Client: The target is the 5-oxoprolinase subunit PxpA from Planctomycetota: MTDDLHTIDLNCDLGEGGEYDAVIMPLVSSANIACGEHAGNLKSIQETVSRARHHATAIGGHPGHSDPDHFGRRPHPISPEAAAELVVHQIARIAAVAGDDLHHVKLHGALYHQVGTNEALAIAVSRALAVEWPHLFIYAAAGSPLVSIATHEGLHVIPEAFADRRYHKSGELISRSEDNATIESTNEAAAQAYEIVQHNAITTSSGKQIPISAETLCVHGDGLVPFETIQAIHSLFAREGIRISRPIHH

The starting design is a 65-residue minibinder: MRLTKRERRERRERRRFLAVMEYIERQIRESAEQGDEESLRELLETRVKARAREERRLERERRER

A model of the two together, with the target as the first chain:
Amino acid sequence: MTDDLHTIDLNCDLGEGGEYDAVIMPLVSSANIACGEHAGNLKSIQETVSRARHHATAIGGHPGHSDPDHFGRRPHPISPEAAAELVVHQIARIAAVAGDDLHHVKLHGALYHQVGTNEALAIAVSRALAVEWPHLFIYAAAGSPLVSIATHEGLHVIPEAFADRRYHKSGELISRSEDNATIESTNEAAAQAYEIVQHNAITTSSGKQIPISAETLCVHGDGLVPFETIQAIHSLFAREGIRISRPIHH
Amino acid sequence: MRLTKRERRERRERRRFLAVMEYIERQIRESAEQGDEESLRELLETRVKARAREERRLERERRER
Repeated sequence: MTDDLHTIDLNCDLGEGGEYDAVIMPLVSSANIACGEHAGNLKSIQETVSRARHHATAIGGHPGHSDPDHFGRRPHPISPEAAAELVVHQIARIAAVAGDDLHHVKLHGALYHQVGTNEALAIAVSRALAVEWPHLFIYAAAGSPLVSIATHEGLHVIPEAFADRRYHKSGELISRSEDNATIESTNEAAAQAYEIVQHNAITTSSGKQIPISAETLCVHGDGLVPFETIQAIHSLFAREGIRISRPIHH
Repeated sequence: MRLTKRERRERRERRRFLAVMEYIERQIRESAEQGDEESLRELLETRVKARAREERRLERERRER
């Protein structure tokens, strides 16, 4: 019998100016560290990488659009070549700090969605990452075109699901503009996390259960809200024998 | 007594602050016991900043009433 029957990564966006990074960092197995365009700067990258190292949290780059006024959440038209260049420049910035400890890439905000669903963007970004950092994991929304495209381009893909967001029966997240987009009950979010890991499924807002294959779970790091949810996930997973651990090669 | 929407939000925010402070205090004790000076320093700094942020939030709430 193996110790890894059910193992899942728990990730959170950090180095984005939040005051609770020191509280959250030891509670997650991987960190998506802002690379200085949508949020952060060289100092915050250095501090956040140092904190991740101290707690043995996997270090990931979190590149976004250069739109700090909208926190990188506003979509911008971008060519495939420009998207690849935007990602490579930001990853190079954090790679200079993290060195061999750099573990993964997870795109931020509008860029995450655009590259996740637009095939030309997905190909260009994946090829550029495969050339420069072939060993890095790339986190991509479970079921998105980016998962298959990045795999085809030779990258190590980790499909992602969200513990604290509601899903539509189509498999897409409910839009943040809708009242029910976020799961506010910590027990409900922990139950969704458990369903994803234990049953490879999500119960959607309509009550329909849909399949999902995820290897990392995201909890959003907005202020104090994620702390209670992360604690509930830890408690439930400990009781159910699910281990929270970073993705590894093999 | 029934709370307004604003009062429910304020109570929720206060509850969350108190929960994270309880956790920070526990982690400070554990870090001190383990001799983890880097974590201890960071948690003490976080505690100061968290209290200051909460004080500003409460002052803002008082002005809005």

How does it sit?

Consultant: All the structures and binding effects discussed here are computed, and none is measured. On the binder's first helix, Val20, Tyr23 and Ile24 cover a largely hydrophobic patch formed by target Tyr20, Val23, Leu27, Leu224 and Phe227, while Arg16 pairs with target Glu228. The binder's loop residue Asp36 and second-helix residues Glu38 and Ser39 gather around target His54. Further along, Glu42 pairs with target Arg51, and Ala50 rests on target Tyr20.

Client: What does R16L/R53E do in the first round?

Consultant: Binder Arg16 lies against target Leu224 and forms a salt bridge with Glu228, while Arg53 grazes target Glu19 and Tyr20. The variant ranks about level with the start, which remains the current lead. Leu16 keeps both neighbours without the bridge, and Glu53 has no lasting contact, so that bridge seems dispensable.

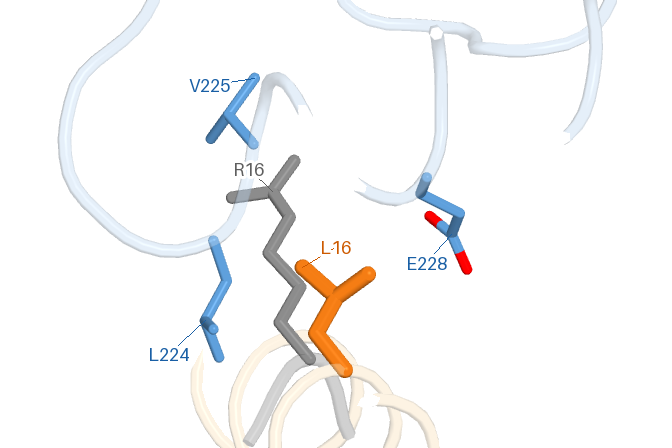
R16L is shown with the old side chain gray, the new one orange, and target Leu224, Val225 and Glu228 blue. These views use one predicted model apiece and draw its polar contacts as dashes; the description keeps to bonds found in a majority of the models.

Client: What about D36P, where the loop hydrogen-bonds to target His54?

Consultant: It ranks lower, and the binder cannot be placed reliably. Proline removes the hydrogen-bonding side chain and restricts the backbone, and either could matter.

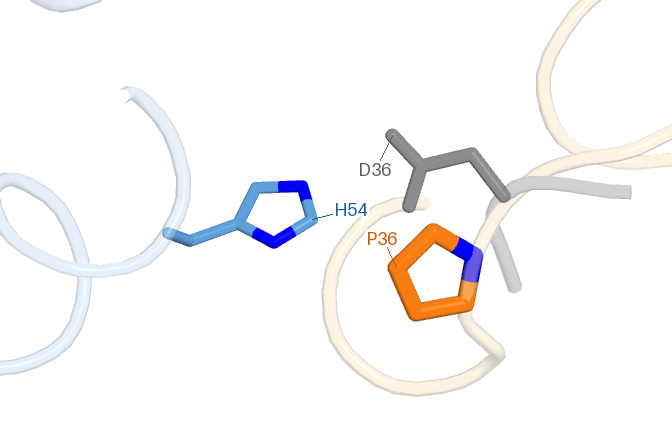
D36P is shown beside target His54.

Client: And Y23I/E42Q?

Consultant: Binder Tyr23 touches target Val23, Leu27 and Phe227, and Glu42 bridges to target Arg51. Predicted binding is about the same, so neither change is kept. Ile23 trades target Leu27 for Gln231, and Gln42 only brushes target Ala22 and Arg51. Binder Arg16 loses its bridge, and Val20 leaves target Leu224. New contacts may compensate: binder Arg16 and Gln27 hydrogen-bond to the target backbone at Gly223 and Val23 respectively, and Ala19 meets target Glu228.

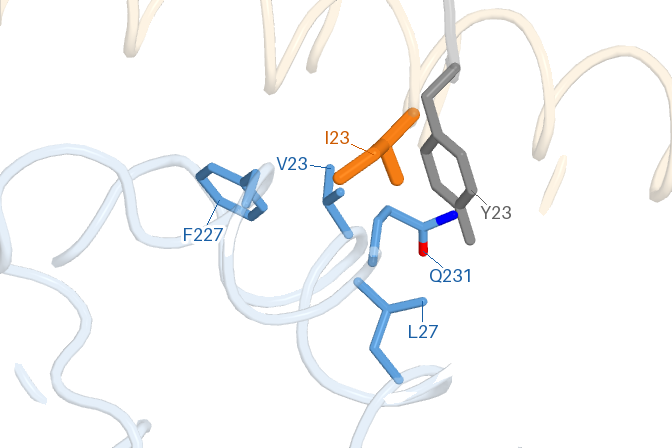
Y23I is shown with target Val23, Leu27, Phe227 and Gln231.

Client: Binder Arg56, on the second helix, just reaches target Glu19. How does R56H fare?

Consultant: It comes out about even in the prediction and is set aside. His56 makes no consistent contact, which suggests a peripheral position.

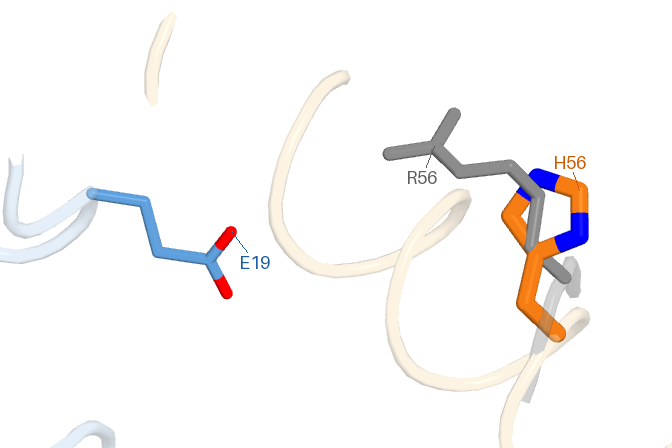
R56H is shown near target Glu19.

Client: D36E lengthens the loop residue bonded to target His54. What happens?

Consultant: The design is less likely to bind, by the model, and its placement is uncertain. Since glutamate keeps the charge and proline also fell behind, aspartate's particular reach and shape probably matter.

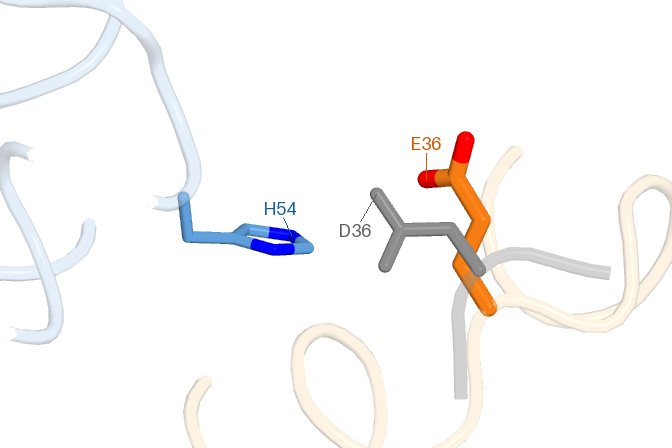
D36E is shown next to target His54.

Client: What of E42L, at the salt bridge to target Arg51?

Consultant: It is predicted to diminish binding, with no dependable arrangement to inspect. Glutamine was tolerated alongside another change, so the cost may lie in losing polarity as much as charge.

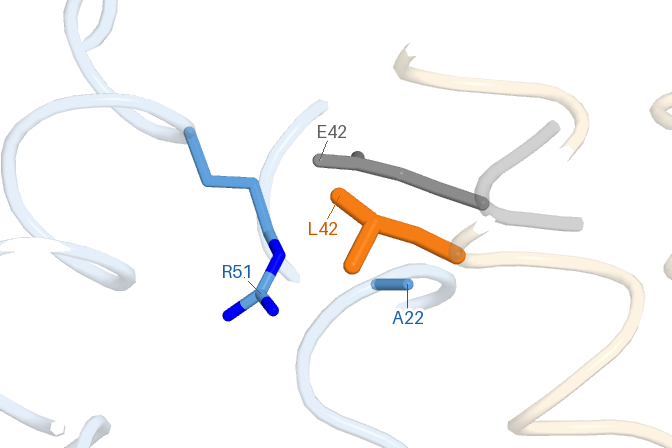
E42L is shown with target Ala22 and Arg51.

Client: Binder Ala19, on the first helix, skims target Phe227 and Glu228. Does A19V matter?

Consultant: The ranking hardly moves, and the start remains the current lead. Val19 finds no stable partner, so its extra bulk apparently goes unused.

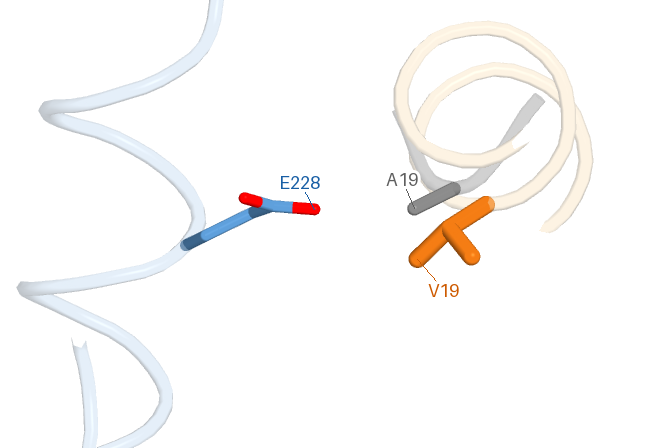
A19V is shown near target Glu228.

Client: And A19N, at that same lightly engaged alanine?

Consultant: It ranks higher and becomes the current lead. Asn19 hydrogen-bonds to target Gln231. Its amide can donate and accept hydrogen bonds, which likely suits this polar edge of the patch better than alanine or valine.

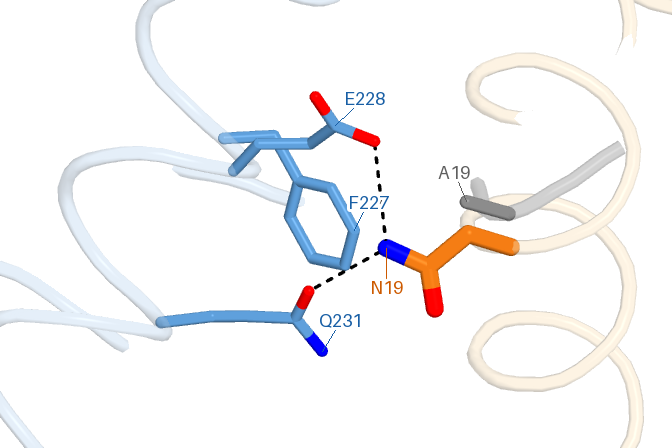
A19N is shown with target Phe227, Glu228 and Gln231.

Client: What does R16L/R53K do on that background?

Consultant: Binder Arg16 still touches target Leu224 and bridges to Glu228, and Arg53 now bridges to target Glu19. The pair is expected to enhance affinity, and both changes are carried forward. Leu16 lies against target Leu224 and Glu228, Lys53 preserves its bridge, and binder Arg12 gains a hydrogen bond to the backbone of target Glu184. Nonpolar packing plus a retained charge pair may explain the gain, but neither change is isolated.

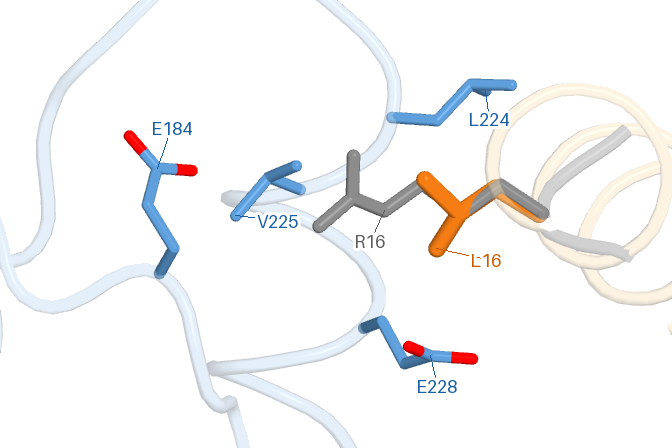
R16L is shown among target Glu184, Leu224, Val225 and Glu228.

Client: How about F17Y/E42I? Binder Phe17 scarcely meets target Leu224, and Glu42 pairs with target Arg51.

Consultant: It comes out far behind the current lead in the prediction, without a trustworthy placement. Another nonpolar residue facing target Arg51 is a plausible cause, though the tyrosine could contribute.

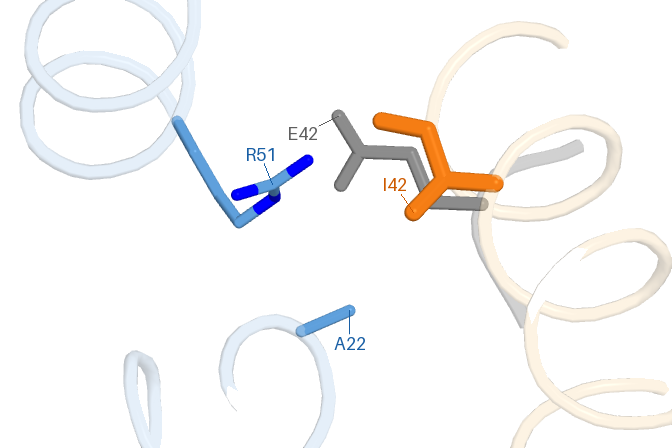
E42I is shown beside target Ala22 and Arg51.

Client: Binder Ser39 hydrogen-bonds to target His54. What follows from S39T?

Consultant: Expected affinity is essentially unchanged, so serine stays. Thr39 keeps the bond and also touches target His55, suggesting that the shared hydroxyl matters more than the added methyl.

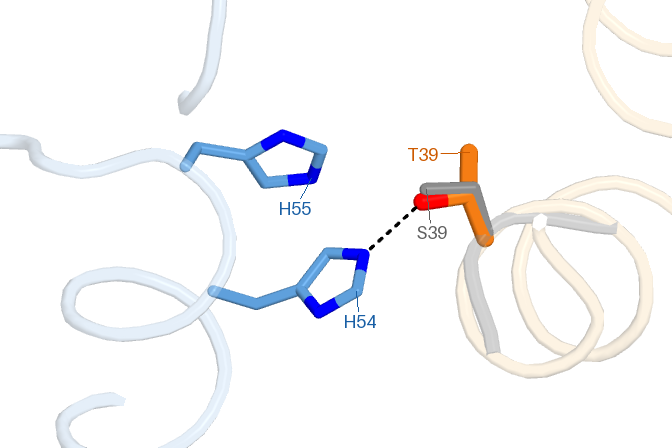
S39T is shown with target His54 and His55.

Client: And V20P, where the binder's valine nestles against target Tyr20, Leu224 and Phe227?

Consultant: It ranks far lower, and no clear binding geometry emerges. Proline lacks the backbone hydrogen a helix relies on, so it probably distorts the first helix over the hydrophobic patch.

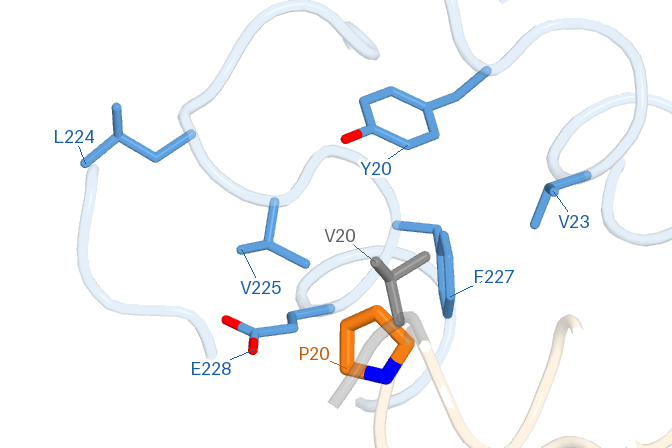
V20P is shown among target Tyr20, Val23, Leu224, Val225, Phe227 and Glu228.

Client: Binder Leu16 rests on target Leu224 and Glu228. What does L16N do?

Consultant: It is expected to reduce affinity sharply. Asn16 touches target Val225 instead. Binder Arg9 and Glu13 now meet target Leu224, and Arg12 leans on target Glu184. However, binder Asn19, Val20 and Tyr23 lose target Gln231, Leu224 and Leu27 respectively. Leucine and arginine both offer a stretch of hydrocarbon, and without it the helix seems to shift.

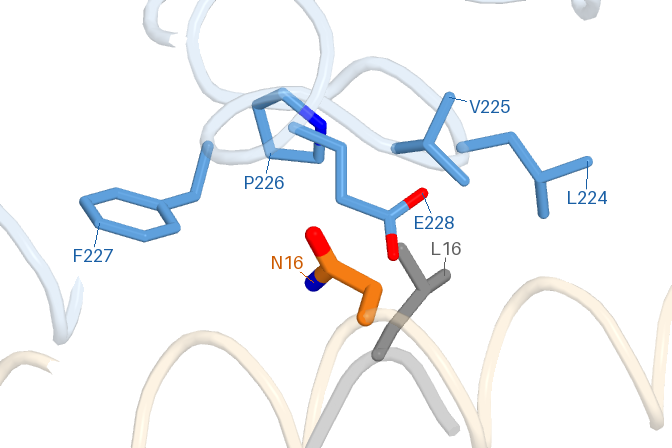
L16N is shown with target Leu224, Val225, Pro226, Phe227 and Glu228.

Client: What about K53L, where lysine lies along target Glu19 and pairs with its charge?

Consultant: It comes out behind in the prediction. Leu53 still touches that glutamate but cannot form the bridge. The positive charge appears useful in the current lead, though it seemed unimportant in the start, where the bridge was absent.

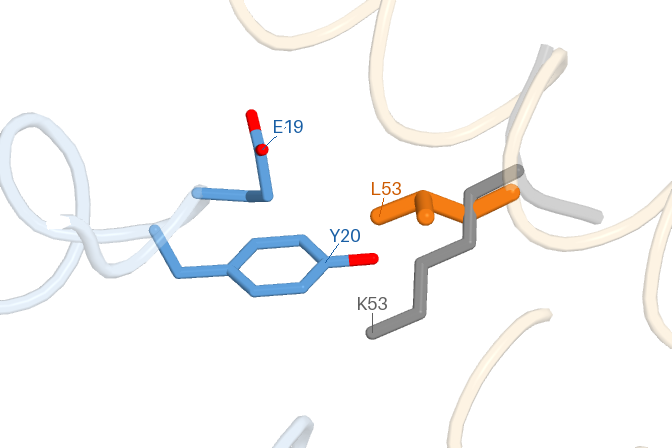
K53L is shown near target Glu19 and Tyr20.

Client: How does the round with A50I/K53E go? Binder Ala50 sits on target Tyr20, and Lys53 bridges to target Glu19.

Consultant: The design is far less likely to bind, by the model, and its position is unresolved. Isoleucine may crowd the tyrosine, and the two glutamates may repel. The effects cannot be separated, and Glu53 was tolerated in the first round, on a different background.

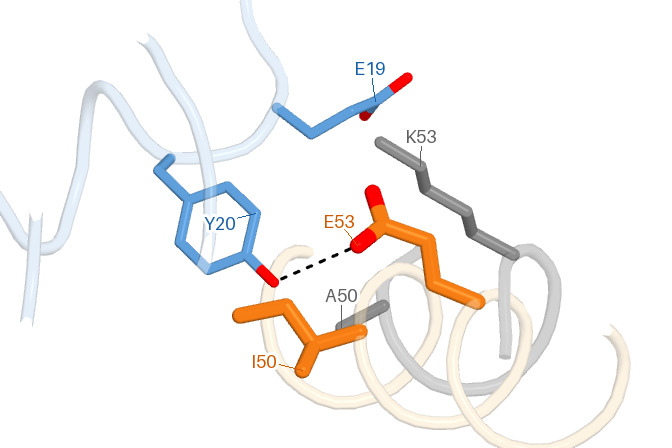
A50I/K53E is shown with target Glu19 and Tyr20.

Client: Binder Glu38 touches and hydrogen-bonds to target His54 in the current lead. What does E38F bring?

Consultant: It is predicted to boost binding greatly and is carried forward. Phe38 lies against target Arg51 and His54, and binder Glu42 gains contact with target Ala22. An aromatic ring can pack against the flat groups of arginine and histidine, which likely outweighs the lost hydrogen bond.

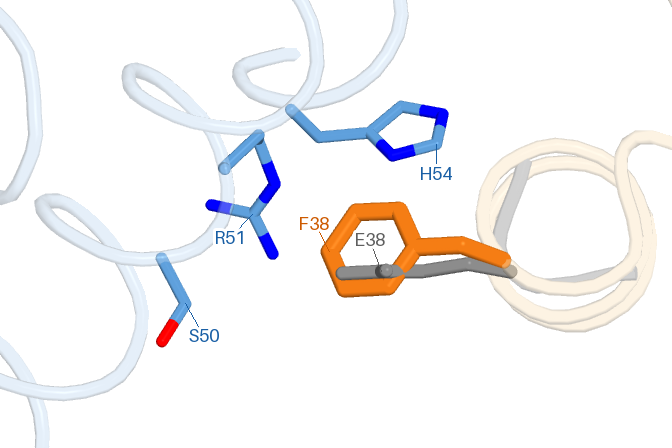
E38F is shown beside target Ser50, Arg51 and His54.

Client: And I24A, where the binder's isoleucine covers target Val23?

Consultant: It ranks lower. Ala24 has no persistent contact, and binder Glu42 loses target Ala22. Alanine is probably too short to reach the patch.

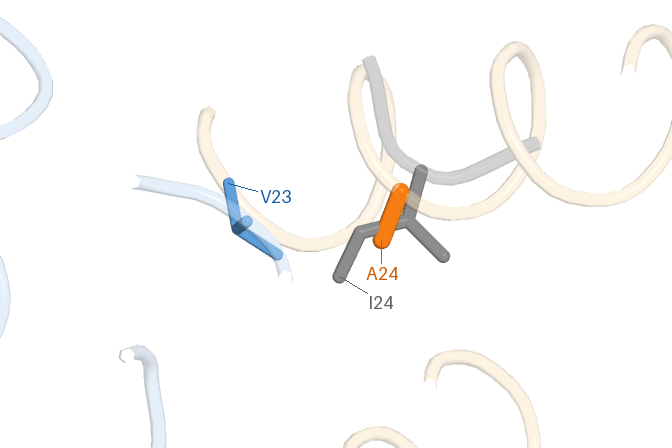
I24A is shown next to target Val23.

Client: Which design is best overall?

Consultant: The one carrying R16L/A19N/E38F/R53K, which ranks far higher than the start and has a confidently predicted interface: MRLTKRERRERRERRLFLNVMEYIERQIRESAEQGDEFSLRELLETRVKARAKEERRLERERRER

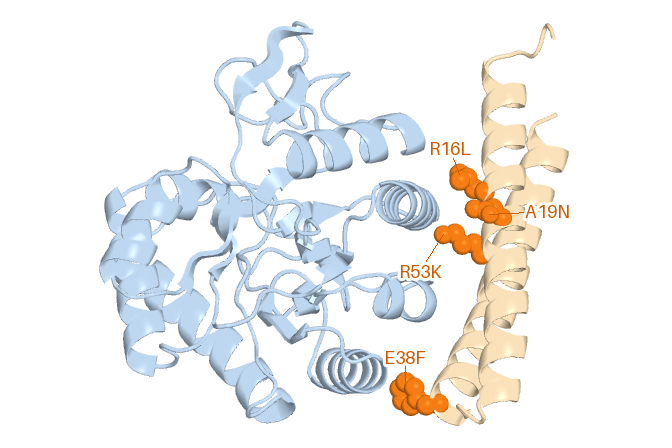
The whole final complex is shown with the target pale blue, the binder pale orange, and the side chains of R16L/A19N/E38F/R53K as orange spheres.

Client: So what does this target want from a binder?

Consultant: The predictions favor a hydrophobic face on the first helix, with binder Leu16, Val20, Tyr23 and Ile24 covering the patch around target Val23, Leu224 and Phe227. Polar partners line its edge: in the best design, binder Asn19 hydrogen-bonds to target Glu228 and Gln231, Arg15 pairs with target Glu228, and Arg12 reaches the backbone of target Glu184.

Around target Arg51 and His54, they favor an aromatic ring at binder position 38, the largest predicted gain from a single change, together with aspartate at 36, a small hydroxyl side chain at 39 and a polar residue such as glutamate at 42. A positive residue at binder position 53 suits target Glu19, and keeping position 50 small looks prudent, though that rests on a paired change.

In the binder, they argue against proline at 20 or 36, a longer acid at 36, a short polar residue at 16, trimming Ile24, and nonpolar replacements for Glu42 or Lys53.